The target is a cadherin domain of human protocadherin-11 X-linked. Its binding site runs along the edge of a β-sheet and onto the adjoining face. The starting design, a 69-residue minibinder, pairs its first strand with that edge and lays a helix across the face.

Target sequence: NPVNDTVVLSENIPLNTKIALITVTDKDADHNGRVTCFTDHEIPFRLRPVFSNQFLLETAAYLDYESTKEYAIKLLAADAGKPPLNQSAMLFIKVKDENDNAPVF

Starting binder: GALELTIIIFELDDDDTLYATITTTKGRTATMADLTPSQQAVLPLFAEQARELRARRLRRRRRRRRAAQ

A model of the two together, with the target as the first chain:
């Protein structure tokens, strides 16, 4: 079965916070092994390449619990093969409300 | 062939505790010992991030206390 993991993030999480590391492995690669990883729609996260076949998922915008409480992120990976190989996985993020804390400036 | 995704999920809670869950598209859960050297090289960045997030929360809490006086 596909990977289905849920991550819980505070709505107060800063920009550029690293959430996940994704490694893409091509078991039968017979070329230079270049791979890409991306999402299927616009979300307040980005995928940043860090090494060959490794990508960091980071926050790219401030989260707001009142606006969006959950994200279903489809991670898509593809190589430069002919024909191209591809794979996908789902990552679920829940946004946590921070209203139970004393006011902090 | 087929591509395989290995996902290392980091969770941050209200107390800035960072922990990791490692899974693959084959559905198995891996441990820290199963990580490649290049994956392991990234882990200190997450530890540093956790310390920074905690420091940020403490600074925010001190500012709010001073402003409320």

Every structure and binding effect here comes from a computer prediction, with nothing measured. Each mutant is made from the working design, the best binder so far, and compared with it.

## Mutant 1: T6I/L53F

Q: Binder T6 pairs backbones with target T23, and helix residue L53 rests against target P14. Is T6I/L53F better, worse or a tie?

A: Predicted worse, so it is dropped. The pairing survives, and F53 touches target P14 and T17. These contacts don't explain the decline.

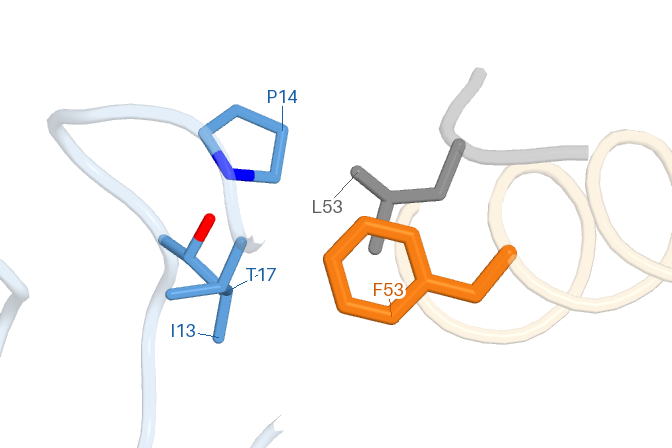
L53F, with the old side chain in gray, the new one in orange, and target I13, P14 and T17 in blue. In every panel, a dashed line is a polar contact in that particular model; the text counts only contacts that most of the models share.

## Mutant 2: R63V

Q: R63, late in the binder's helix, has no steady target contact. Would you keep R63V or drop it?

A: Either way; predicted binding barely shifts. Valine finds no partner either. A tie leaves the working design unchanged.

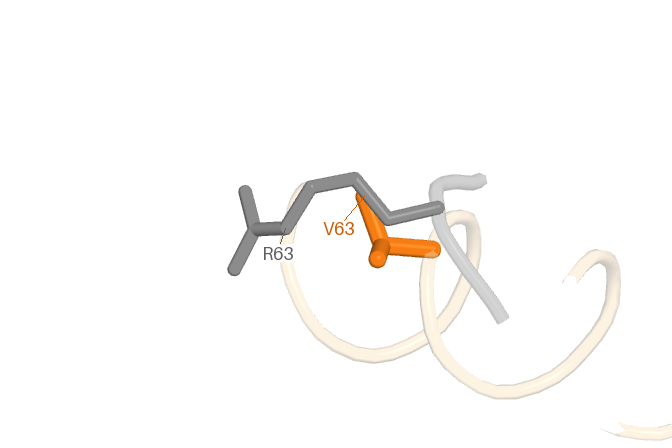
R63V, with the old binder overlaid on the new pose and no target residue near enough to draw.

## Mutant 3: A2G/A67F

Q: Binder A2 pairs backbones with target K27, while binder A67 has no lasting partner. Would A2G/A67F bind more weakly or more strongly?

A: Neither, by prediction. G2 keeps the pairing, which needs no side chain, and F67 stays unengaged.

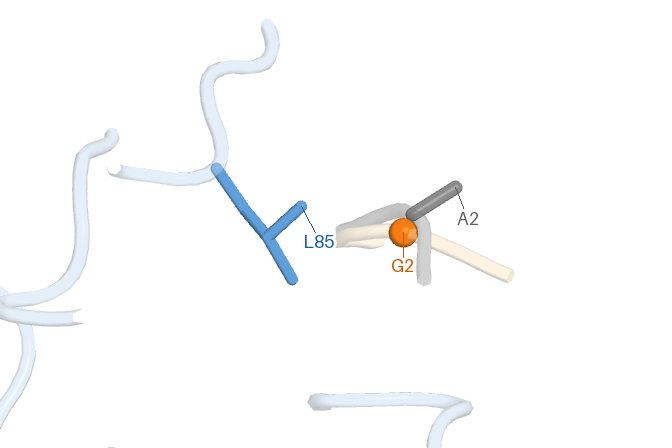
A2G beside target L85.

## Mutant 4: G1S

Q: The backbone of binder G1 hydrogen-bonds to target D28. Would G1S tighten or loosen the grip?

A: Tighten it, the model predicts, and G1S joins the working design. Serine bonds to the backbone of target N86 instead, perhaps anchoring the binder's tip. Binder A41 also meets target F51.

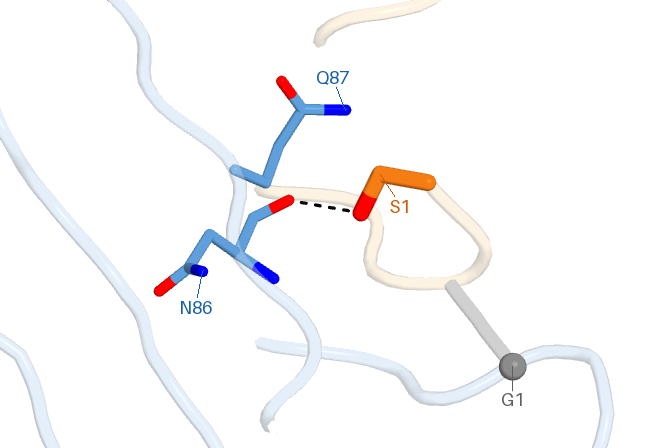
G1S near target N86 and Q87, with the old binder overlaid on the new pose.

## Mutant 5: L3E/I8L

Q: On the binder's strand, L3 nestles among target residues including V24, A77, A78 and L85, and I8 lies against target L21. Is L3E/I8L better, worse or level?

A: Worse, as computed. E3 leaves the pocket for target K27, and L8 keeps only its backbone bond to L21. A charge probably suits that greasy pocket poorly, though either substitution could be responsible.

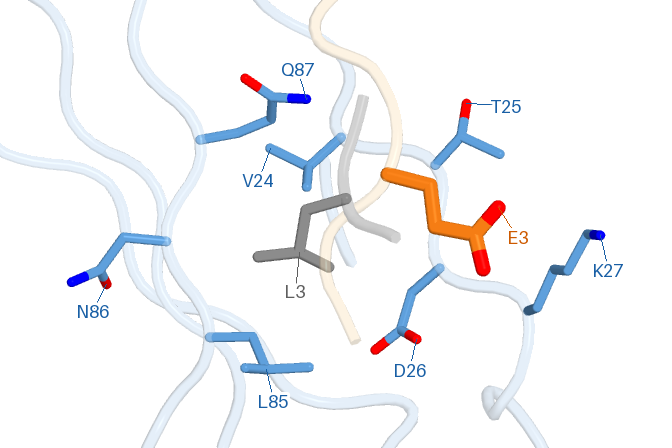
L3E with target V24 through K27 and L85 through Q87.

## Mutant 6: I9L

Q: Binder I9, on the same strand, touches target V7. Is I9L one to keep?

A: Take it or leave it; modelled binding holds steady. Leucine adds target A20, while binder S38 loses a hydrogen bond to target Q54. Either hydrophobic shape seems to fit.

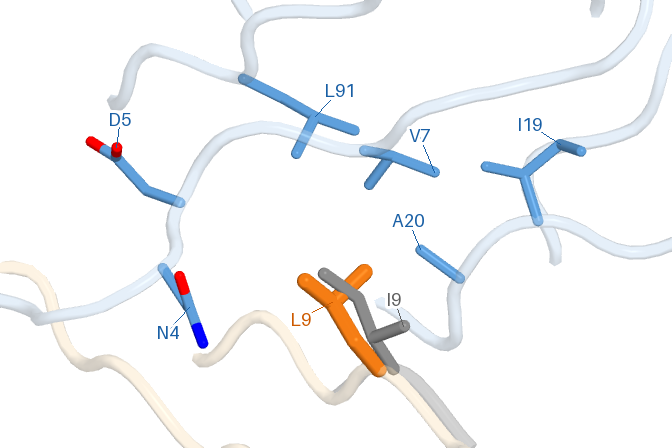
I9L among target V7, I19, A20 and L91.

## Mutant 7: T23N

Q: T23, on the binder's second strand, touches target V3 and hydrogen-bonds to target D5. Does T23N weaken or strengthen binding?

A: Probably neither; the predictions are roughly equal. Asparagine only grazes both partners, suggesting these contacts contribute little.

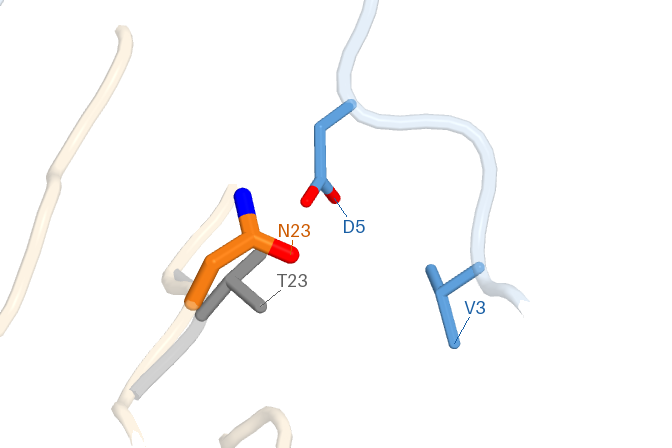
Binder T23N beside target V3 and D5.

## Mutant 8: A41L

Q: A41, in the binder's helix, sits against target F51. Would A41L firm up the hold or slacken it?

A: Firm it up, by prediction, so A41L is carried forward. Leucine probably covers more of the aromatic ring. Binder V42 gives up F51, and binder R60 gains a salt bridge to target E98.

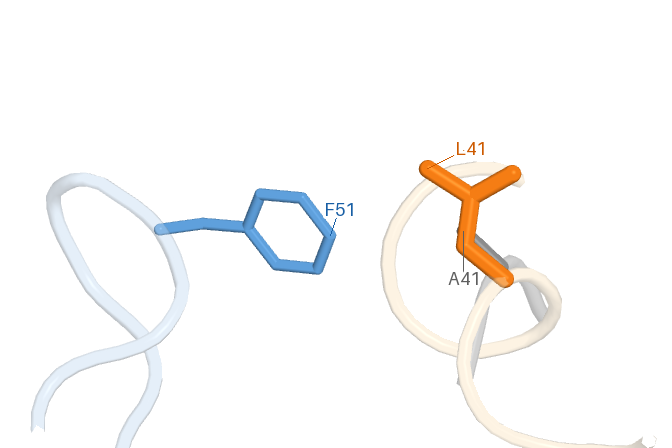
A41L next to target F51.

## Mutant 9: F46I/R64D

Q: In the helix, binder F46 touches target K18, A20 and L56. Binder R64 bonds to target E98's backbone and touches target N99. How would you tag F46I/R64D: better, worse or tie?

A: Worse, the model says. I46 retains only K18, and D64 loses both partners. Reduced hydrophobic cover could be responsible, as could a negative charge near an acidic loop.

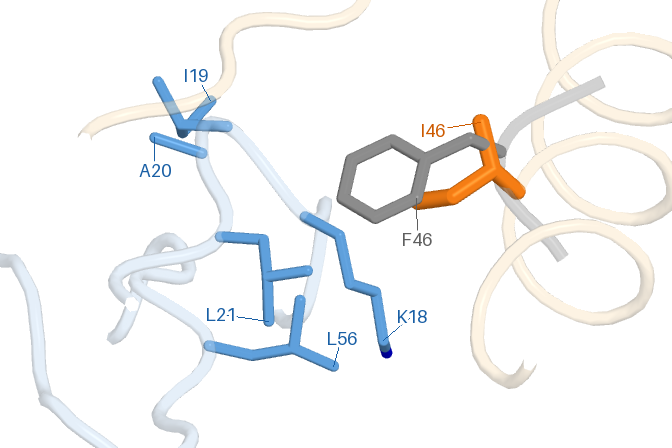
F46I with target K18 through L21 and L56.

## Mutant 10: I8M/R64F

Q: Binder I8 pairs with and leans on target L21, while binder R64 engages target E98 and N99. Keep I8M/R64F or drop it?

A: Drop it; predicted binding suffers. M8 preserves both L21 contacts, while F64 shifts to target D100. Losing arginine's hydrogen bond may matter, as may losing isoleucine's preference for strands.

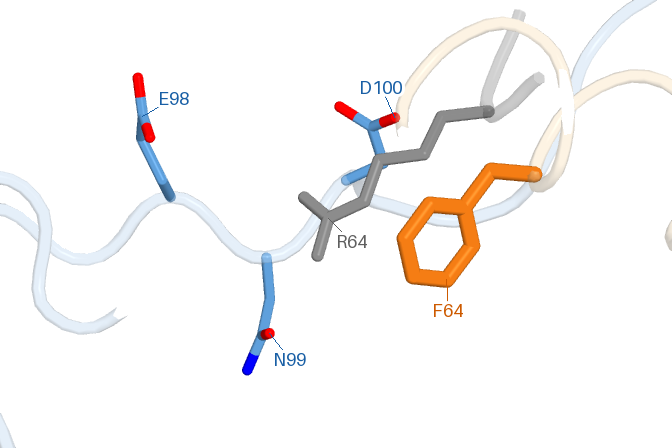
R64F near target E98, N99 and D100.

## Mutant 11: A2N

Q: Binder A2 now touches target D28 besides pairing with target K27. Is A2N a weaker binder or a stronger one?

A: About equal, as modelled. Asparagine keeps both contacts and adds target L85, to no evident benefit.

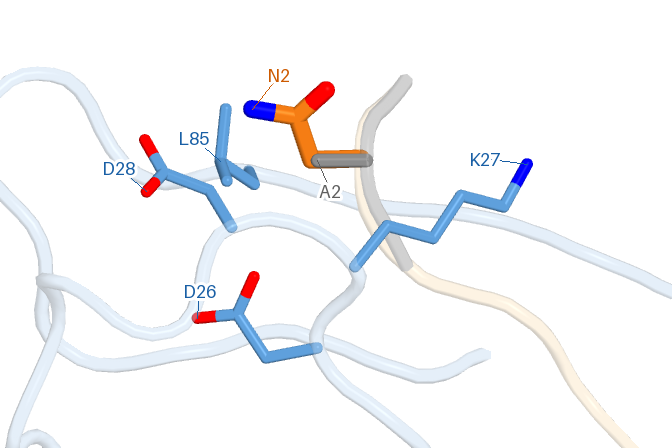
A2N with target D26, K27, D28 and L85.

## Mutant 12: Q49Y

Q: Q49, in the binder's helix, lies against target T17 and K18 and hydrogen-bonds to K18's backbone. Would Q49Y tighten or loosen the grip?

A: Loosen it sharply, the model predicts. Tyrosine retains only T17, binder L53 loses target P14, and binder L5 loses target S88. The bulky ring probably cannot reproduce glutamine's bond and may unsettle the helix.

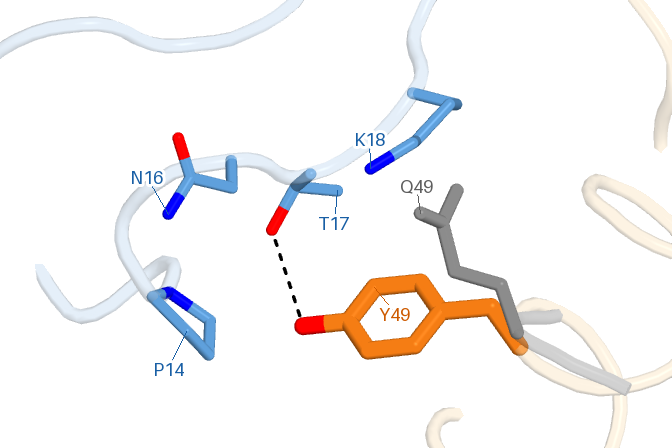
Q49Y near target P14, N16, T17 and K18.

## Mutant 13: L5F/E11R

Q: On the binder's first strand, L5 contacts target A77, Q87, S88 and A89, while E11 has no steady partner. Does L5F/E11R come out ahead, behind or tied?

A: Behind in predicted binding. F5 reaches more of the target, including I22, C37 and L75, and R11 just brushes target T6 and V7. The ring may crowd its pocket, but the contacts don't establish a cause.

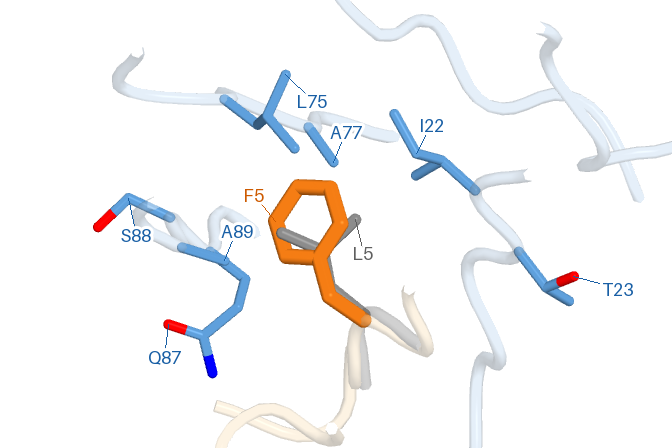
L5F among target I22, L75, A77 and Q87 through A89.

## Mutant 14: A2M

Q: Binder A2 still contacts target K27 and D28. Would you hold on to A2M?

A: It hardly matters; computed binding is about the same. Methionine keeps only the K27 backbone pairing, and the salt bridge from binder R60 to target E98 disappears at little apparent cost.

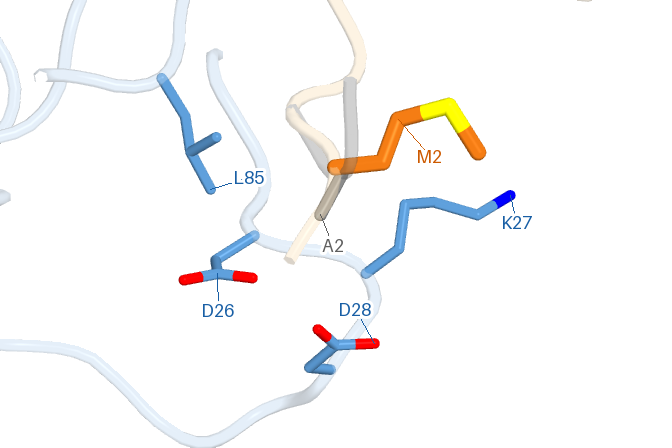
A2M with target D26, K27, D28 and L85.

## Mutant 15: A2P/V42F

Q: Binder A2 meets target K27 and D28, and helix residue V42 touches only target L21. Would A2P/V42F bind more weakly or more strongly?

A: More strongly, by prediction, and both substitutions enter the working design. P2 keeps just the K27 pairing, while F42 spreads over target L21, V50, F51 and L56. Covering this hydrophobic patch could help, as could proline stiffening the tip; neither substitution is tested alone.

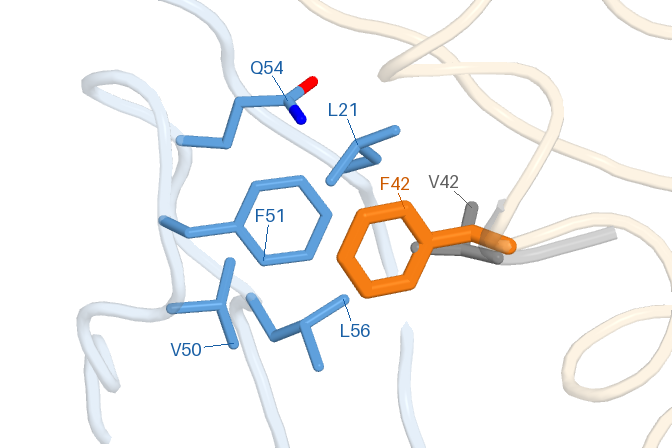
V42F with target L21, V50, F51, Q54 and L56.

## Mutant 16: L5I/S38A

Q: Binder L5 rests on target A77 and Q87 through A89, and the backbone of helix residue S38 bonds to target Q54. Does L5I/S38A make the grip tighter or looser?

A: Likely neither, as modelled. Those contacts persist, presumably because isoleucine matches leucine's size and the backbone bond needs no serine hydroxyl.

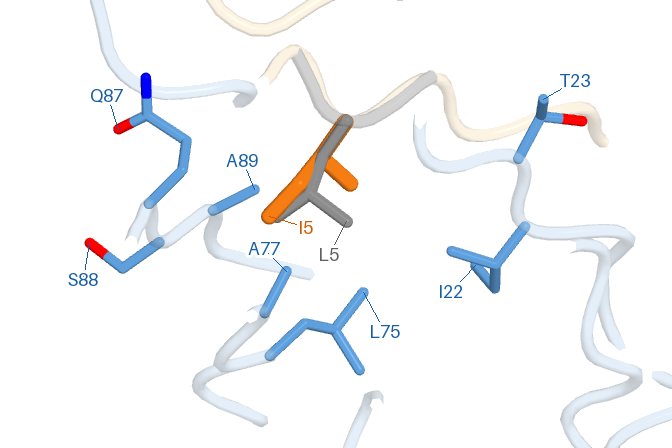
L5I among target I22, L75, A77 and Q87 through A89.

## What this target wants

The best design is G1S/A2P/A41L/V42F. It is predicted to bind far better than the start, with a confidently modelled interface.

Final binder: SPLELTIIIFELDDDDTLYATITTTKGRTATMADLTPSQQLFLPLFAEQARELRARRLRRRRRRRRAAQ

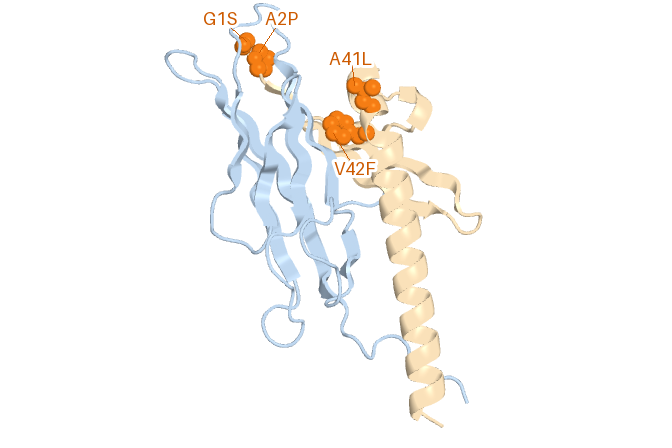
The final complex, with the target pale blue, the binder pale orange and the substituted side chains as orange spheres.

The predictions favor a binder strand that pairs backbones with target L21, T23, T25 and K27 and carries aliphatic side chains: leucine at 3, isoleucine at 8, and either at 5 and 9. Serine helps at binder position 1, while positions 2, 23, 38, 63 and 67 tolerate the substitutions tried.

On the binder's helix, they favor large hydrophobic side chains, L41, F42 and F46, over the patch around target L21, F51 and L56. Keep binder Q49 for its bond to the target backbone, since tyrosine there brings the steepest predicted loss, and probably binder R64 beside the acidic loop.

The other warnings come from paired substitutions and are less certain: avoid a charge at binder position 3, an aromatic ring at 5 or 53, and a smaller side chain at 46. Extra contacts alone do not guarantee better predicted binding.